The target was an Actinomycetota protein of the polyketide cyclase / dehydrase and lipid transport family, possibly a single domain of it: MSSRTDPPLFPGWMRSLGAVWGATAEEMAAAYPCDEEVPNPAEVWFRAVSVRAPRPTAFRWLCQLRVASYSDDPLDGGGLRSPRTLTPGVERLAMGQRFMTVFRLVSFSPDDHITLRLTEPRAVARYGPLTLTYAVRDAGSGATRLVVKLNLGERGDGLLPRARRQALAWADLCMMRRQLLTLRDLAEAASASPSPGRRTP

The starting design was a minibinder of 78 residues: PSRDEQFRDDLKAVLAKVQKKFFDGTFDDKDHEQLKEDMKALKEKYFKDGSKEAADEYELLSKEYIEFGRGELELLKQ

The site lay mainly along a helical stretch of the target. L159, L160 and A163 formed a nonpolar patch at one end, flanked by R162 and R164, and the surface continued through A167, W170, A171 and C174 to R177 and R178. The binder laid its first and third helices along this stretch, and its second helix reached the target's two leucines. All structures and binding outcomes described here were computed, and none was measured. Each trial made one swap in the working design, the best binder up to that point.

The first trial was K12->W, in the binder's first helix, where the lysine only grazed target residues R15, L17 and Q166. With this swap, the binder was predicted to hold the target less avidly. No reliable pose emerged for the variant. A bulky indole may have suited this partly polar rim less well than a flexible lysine did.

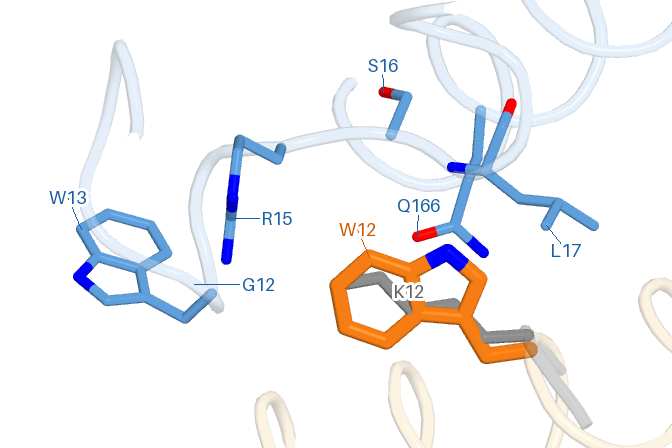
K12->W is laid onto the earlier design's pose near target R15, L17 and Q166, with the old side chain gray, the new one orange and the target's residues blue. The close-ups each come from a single predicted structure, whose polar contacts are dashed; the text counts only contacts that most of the models share.

One turn along the same helix, L15->Y replaced a leucine that rested against the target's L17 and W170. The variant showed much poorer predicted binding and could not be placed with confidence. Tyrosine is longer and more rigid than leucine, and its ring and hydroxyl probably did not fit the space beside the target's tryptophan.

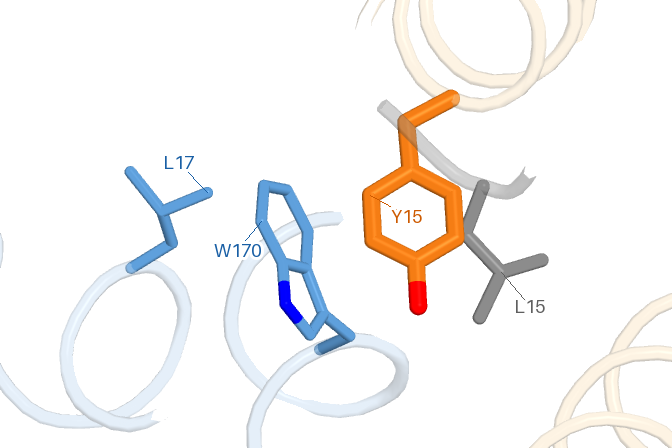
L15->Y is shown with target residues L17 and W170.

In the third helix, Y65->D removed a tyrosine that lay against target A167 and W170 and hydrogen-bonded to the backbone of A167. After the swap, the computed affinity was lower. The bound geometry was uncertain, but a likely cost was the exchange of a broad packing surface for a short, charged group on a nonpolar part of the target.

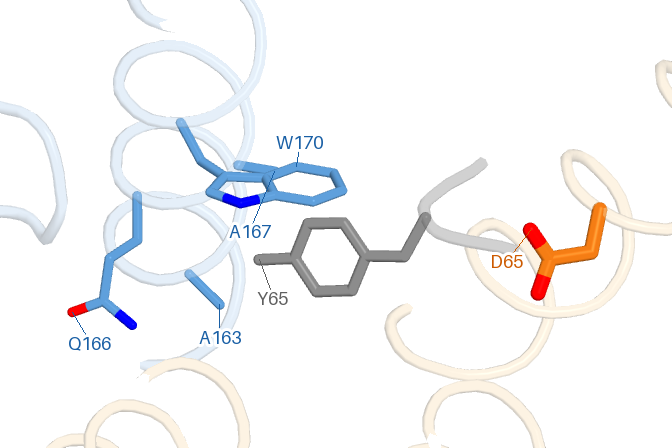
Y65->D is overlaid on the earlier pose beside target A163, Q166, A167 and W170.

L61->W changed a third-helix leucine that sat on the target's A163. Owing to this swap, the modelled complex weakened greatly, and no dependable pose remained. An alanine on the target lets a partner helix come close, so there was plausibly too little room for an indole.

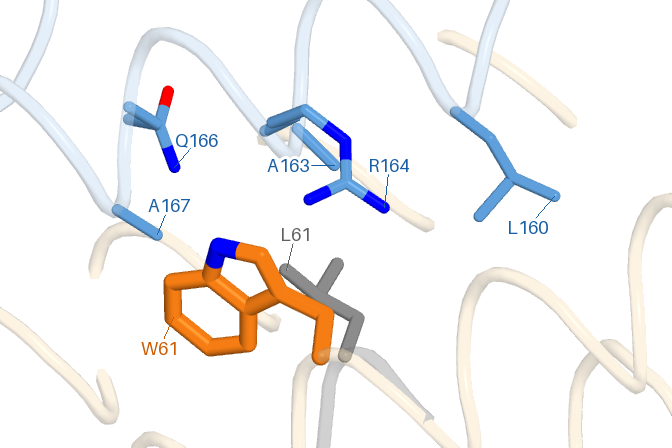
L61->W is laid onto the earlier pose among target L160, A163, R164 and A167.

L15->E returned to the binder leucine that touched target L17 and W170. The calculations indicated that glutamate strongly disfavored complex formation, and they gave no trustworthy arrangement of the two chains. Burying a carboxylate between nonpolar groups costs it its hydration. Together with the tyrosine result, this suggested that the position needed a nonpolar side chain of moderate size.

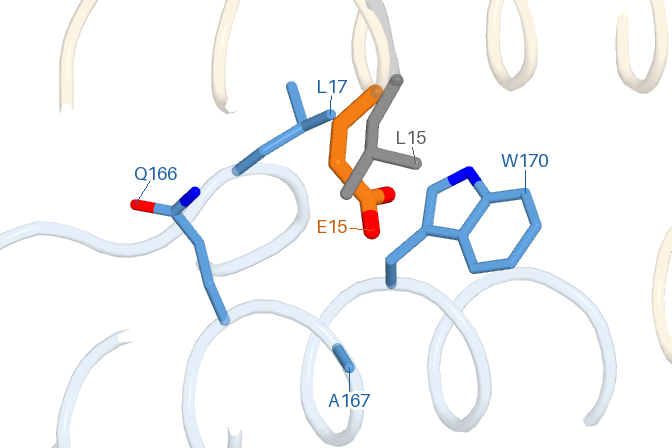
L15->E is superimposed on the earlier pose with target L17, Q166, A167 and W170.

G69->R added a side chain in the third helix, where the glycine had no consistent contact with the target. With arginine there, the binder was expected to bind far less avidly. Its placement was unresolved, though the position lay near target W170 and C174, where a long, charged chain may have disturbed the packing.

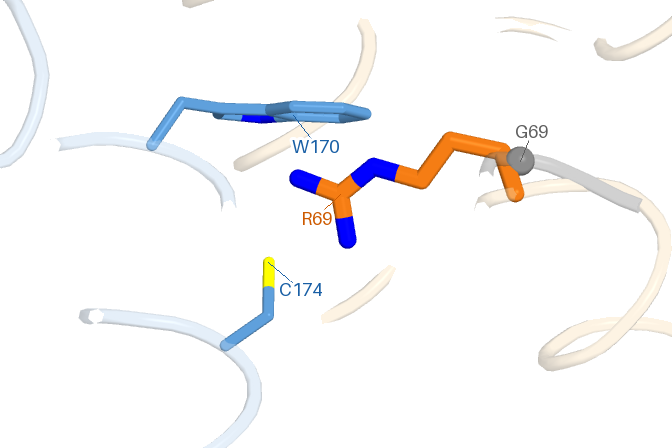
G69->R is laid onto the earlier pose near target W170 and C174.

G69->Y put an uncharged aromatic residue in place of the same glycine. This variant showed much poorer computed binding, again without a credible pose. Since a charged and a neutral replacement both did badly, bulk was the likelier common cause. The glycine may have left space that its neighbors or the target needed, although no small replacement was tried.

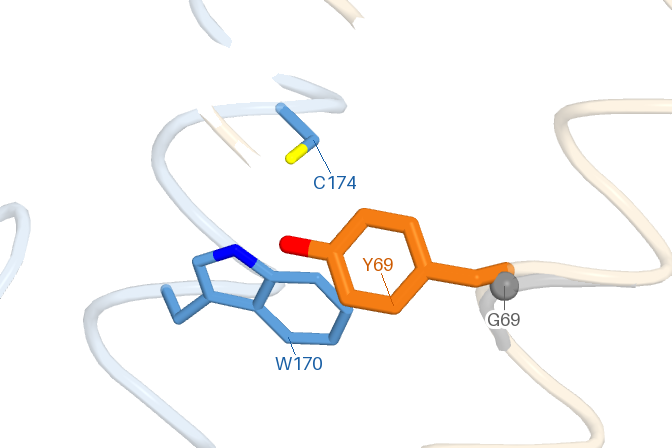
G69->Y is overlaid on the earlier pose beside target W170 and C174.

F22->A shortened a first-helix residue whose ring pressed against the target's W170 and C174. After this swap, the predicted affinity was far lower, and the binding mode became uncertain. A methyl group could hardly span the same distance, so the loss probably reflected missing nonpolar contact with the tryptophan and cysteine.

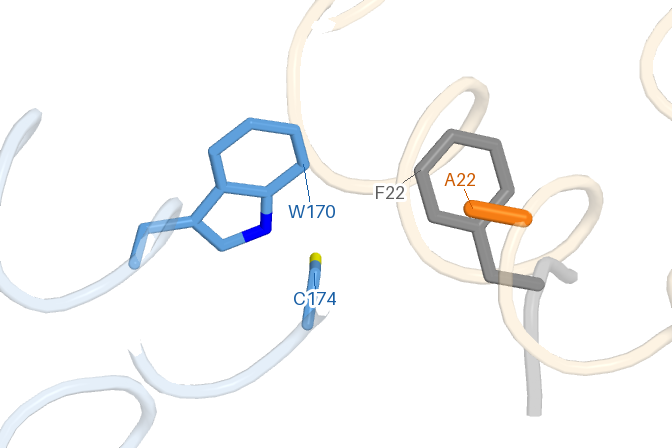
F22->A is shown with target residues W170 and C174.

F68->H altered the third-helix phenylalanine that covered target W170, A171, C174 and M175. The modelled complex weakened as a result, and the histidine's contacts could not be assigned. Histidine kept a flat ring, but a smaller and more polar one, which presumably matched this hydrophobic patch less well.

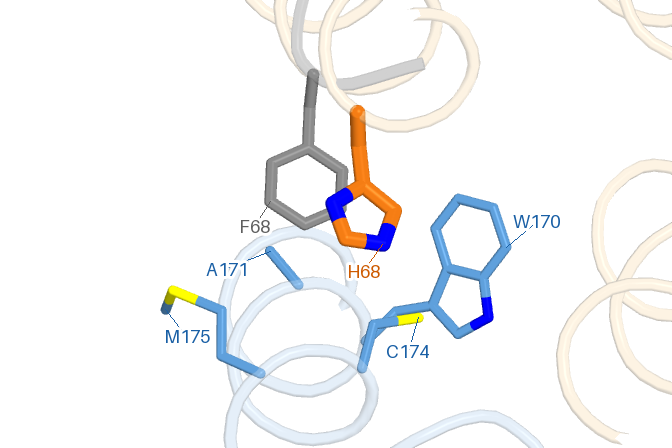
F68->H is shown against target W170, A171, C174 and M175.

V18->S exchanged a first-helix valine that leaned on the target's W170. The calculations indicated that serine heavily disfavored complex formation, leaving no well-defined pose. The valine was one of several binder residues gathered around that indole, and a small hydroxyl-bearing side chain may have opened a polar gap among them.

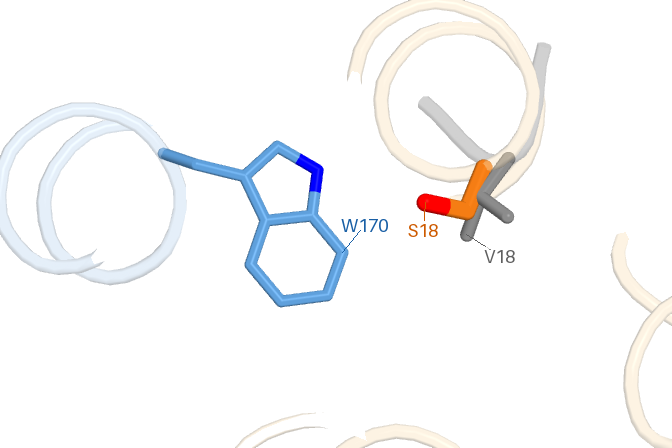
V18->S is laid onto the earlier pose next to target W170.

Y65->A revisited the binder tyrosine that contacted target A167 and W170. With alanine in its place, the binder was predicted to bind much less avidly, and it could not be reliably positioned. The loss exceeded that with aspartate, so charge alone could not account for both results. The position seemed to need enough side chain to fill the space against the target helix.

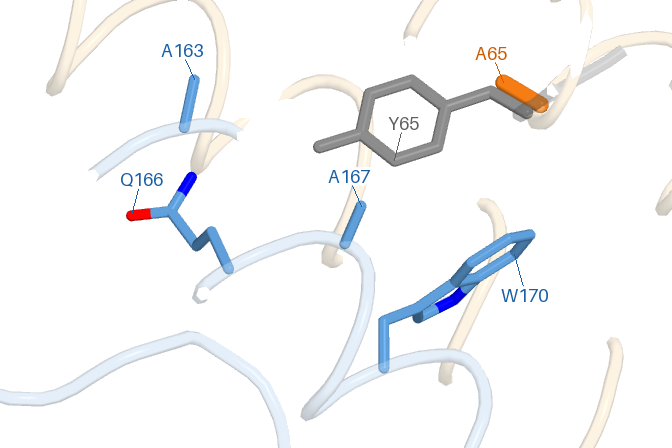
Y65->A is superimposed on the earlier pose with target A163, Q166, A167 and W170.

R8->L, still made on the starting sequence, replaced a first-helix arginine that lay against the target's R162, with their positive charges close together. The variant showed far better predicted binding and became the working design. The new leucine nestled against target L159, R162 and A163, and its backbone formed a hydrogen bond to Q166. Binder L15 gained contact with target A167 and a backbone hydrogen bond to W170, while losing target L17. Binder E64 settled against target R126, and binder F47 lost touch with target L159. The swap probably both relieved charge repulsion and supplied a nonpolar partner for the target's leucine and alanine, though this trial could not separate the two effects.

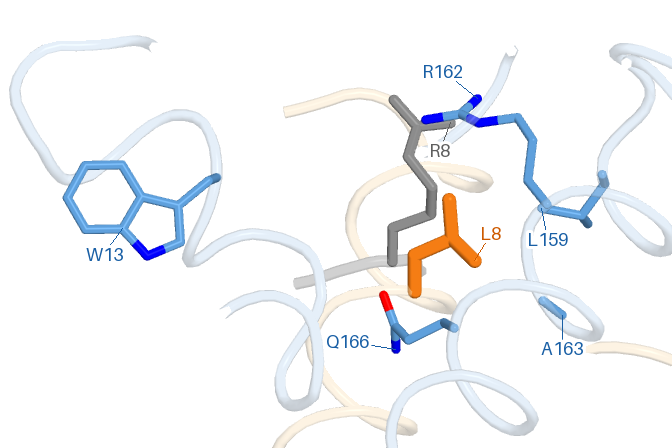
R8->L is shown with target W13, L159, R162, A163 and Q166.

F47->E changed the second-helix phenylalanine, which in the new working design rested on target L160. After the swap, the computed affinity was far lower, with no convincing pose. Glutamate was probably a poor partner for a leucine, despite the arginines around the site. Losing the ring may also have loosened the binder's own helical bundle.

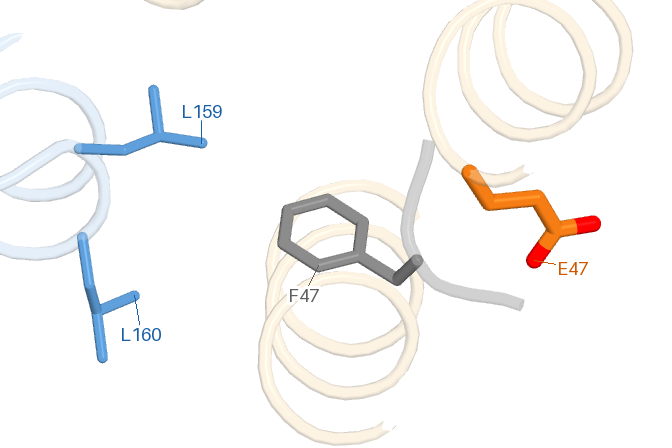
F47->E is shown beside target L159 and L160.

L60->E replaced a third-helix leucine that made no lasting contact with the target. Owing to this swap, the modelled complex strengthened, and E60 was carried forward with L8. The glutamate made no steady contact either, and binder E64 ceased to pack against target R126, so the contacts did not explain the gain. Extra negative charge may have suited the arginine-rich site from a distance, or a polar residue may have suited the binder's surface.

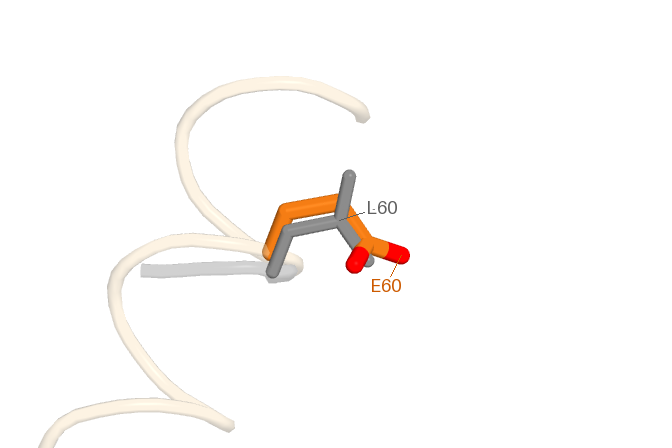
L60->E is shown alone, with no target residue close enough to be drawn.

L15->I substituted an isomer for the binder leucine, which now touched target A167 and W170 and made a backbone hydrogen bond to the latter. The calculations indicated that the swap was roughly neutral toward complex formation, and the working design kept leucine. Isoleucine touched the same two residues without the hydrogen bond. Binder V18 and F22 lost their packing against target W170, and binder L8 lost its bond to target Q166, while binder E64 regained its packing against target R126. Unlike tyrosine or glutamate, an aliphatic residue of the same size could apparently be accommodated by local adjustments.

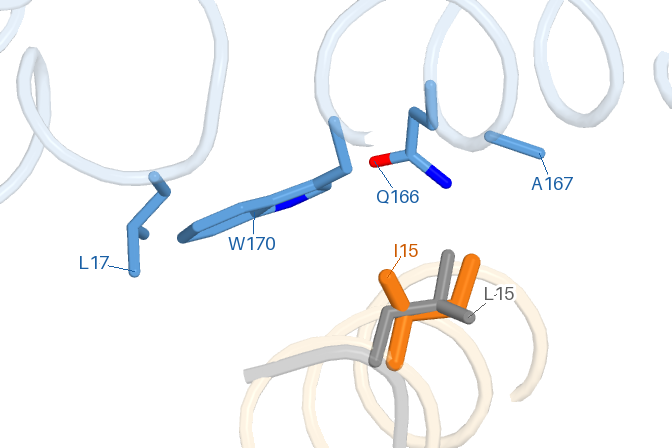
L15->I is shown with target L17, Q166, A167 and W170.

F68->L put an aliphatic side chain where the binder's phenylalanine spanned target W170, A171, C174 and M175. With leucine there, the binder was expected to hold the target far less avidly. The leucine still reached W170 and A171, but not C174 or M175. Binder F23 also lost target C174, and binder L15 lost its contact with target A167 and its bond to W170. New hydrogen bonds from binder F23 and Y65 to target R177 and A167, respectively, did not compensate. Taken with the histidine result, this suggested that the patch needed both the reach and the nonpolar face of a phenyl ring.

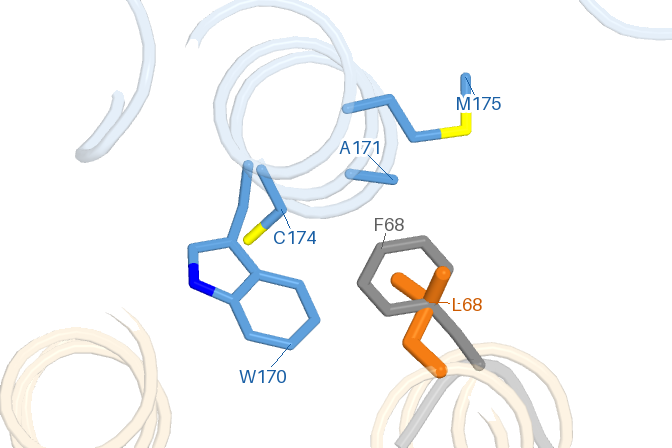
F68->L is shown against target W170, A171, C174 and M175.

D4->W changed an aspartate near the start of the first helix that lay against target L159. After this swap, the predicted affinity was much lower. The tryptophan touched the same leucine, and the only other change was a hydrogen bond from binder Y65 to the backbone of target A167, which left the loss unexplained. Removing a negative charge near target R162 may have mattered, since the aspartate had formed a salt bridge with it in the starting design.

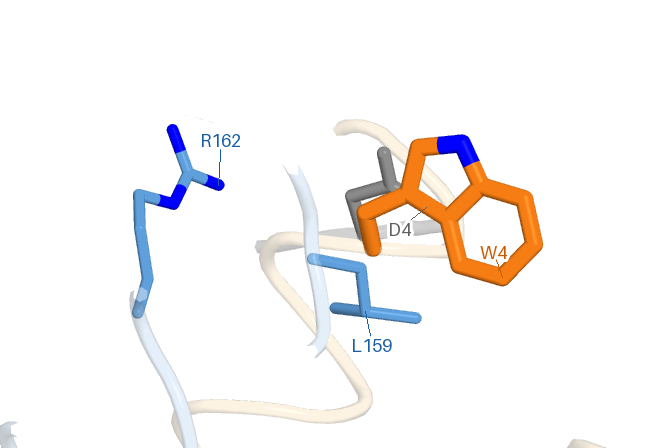
D4->W is shown near target L159 and R162.

Y65->I replaced the binder tyrosine, which at this stage contacted target A167, W170 and A171 and hydrogen-bonded to the backbone of L168. The modelled complex strengthened, and the swap was kept. Isoleucine retained the packing against A167 and W170 while giving up A171 and the hydrogen bond. Neither the ring nor the hydroxyl therefore appeared essential. Compact hydrophobic bulk, which alanine and aspartate lacked, seemed to serve better, although those two were tried on an earlier working design.

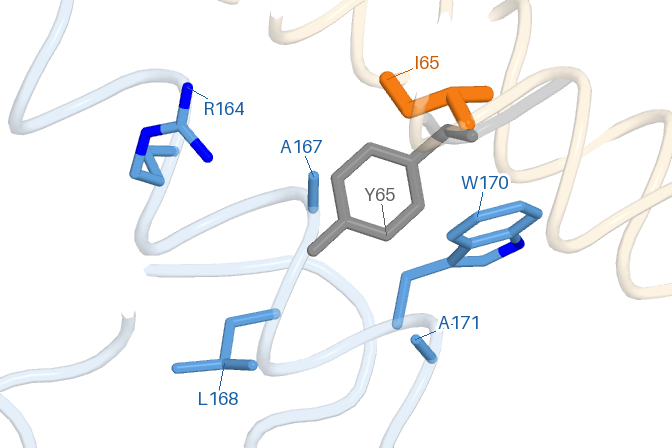
Y65->I is shown with target R164, A167, L168, W170 and A171.

The best design overall carried R8->L/L60->E/Y65->I, had a confidently modelled interface, and was predicted to bind far better than the start: PSRDEQFLDDLKAVLAKVQKKFFDGTFDDKDHEQLKEDMKALKEKYFKDGSKEAADEYEELSKEIIEFGRGELELLKQ

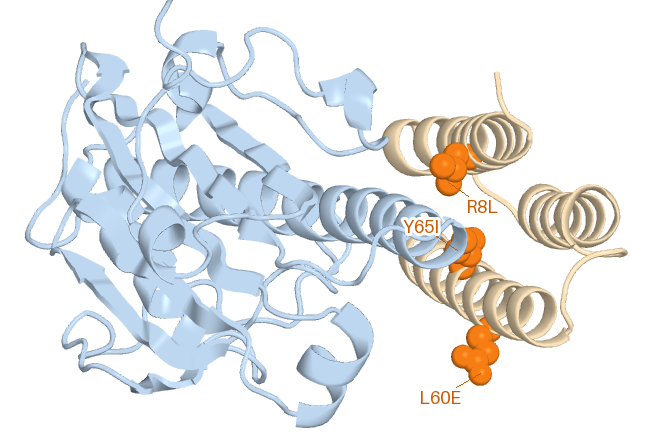
The whole final complex is shown with the target pale blue, the binder pale orange and the side chains that differ from the start as orange spheres.

For this target, the predictions favored a closely fitted nonpolar surface around its W170 and the neighboring A167, A171 and C174. On the binder, that meant leucine or isoleucine at 15, valine at 18, isoleucine at 65, and phenylalanines at 22 and 68. A second group, binder L8, F47 and L61, covered the target's L159, L160 and A163. Acidic residues suited the margins: the best design paired binder E5 with target R162, E64 with target R126 and R164, and E72 with target R178, although none of these salt bridges was tested by a swap. Glutamate was also preferred to leucine at binder position 60, and aspartate to tryptophan at 4.

The predictions disfavored arginine opposite the target's R162, polar or charged residues within either nonpolar group, and smaller side chains at binder positions 22 and 68. They also went against added bulk, whether tryptophan at 12 or 61, tyrosine at 15, or a large residue in place of binder G69. The favored binder matched each hydrophobic side chain to the space available and kept its negative charges outside that central surface.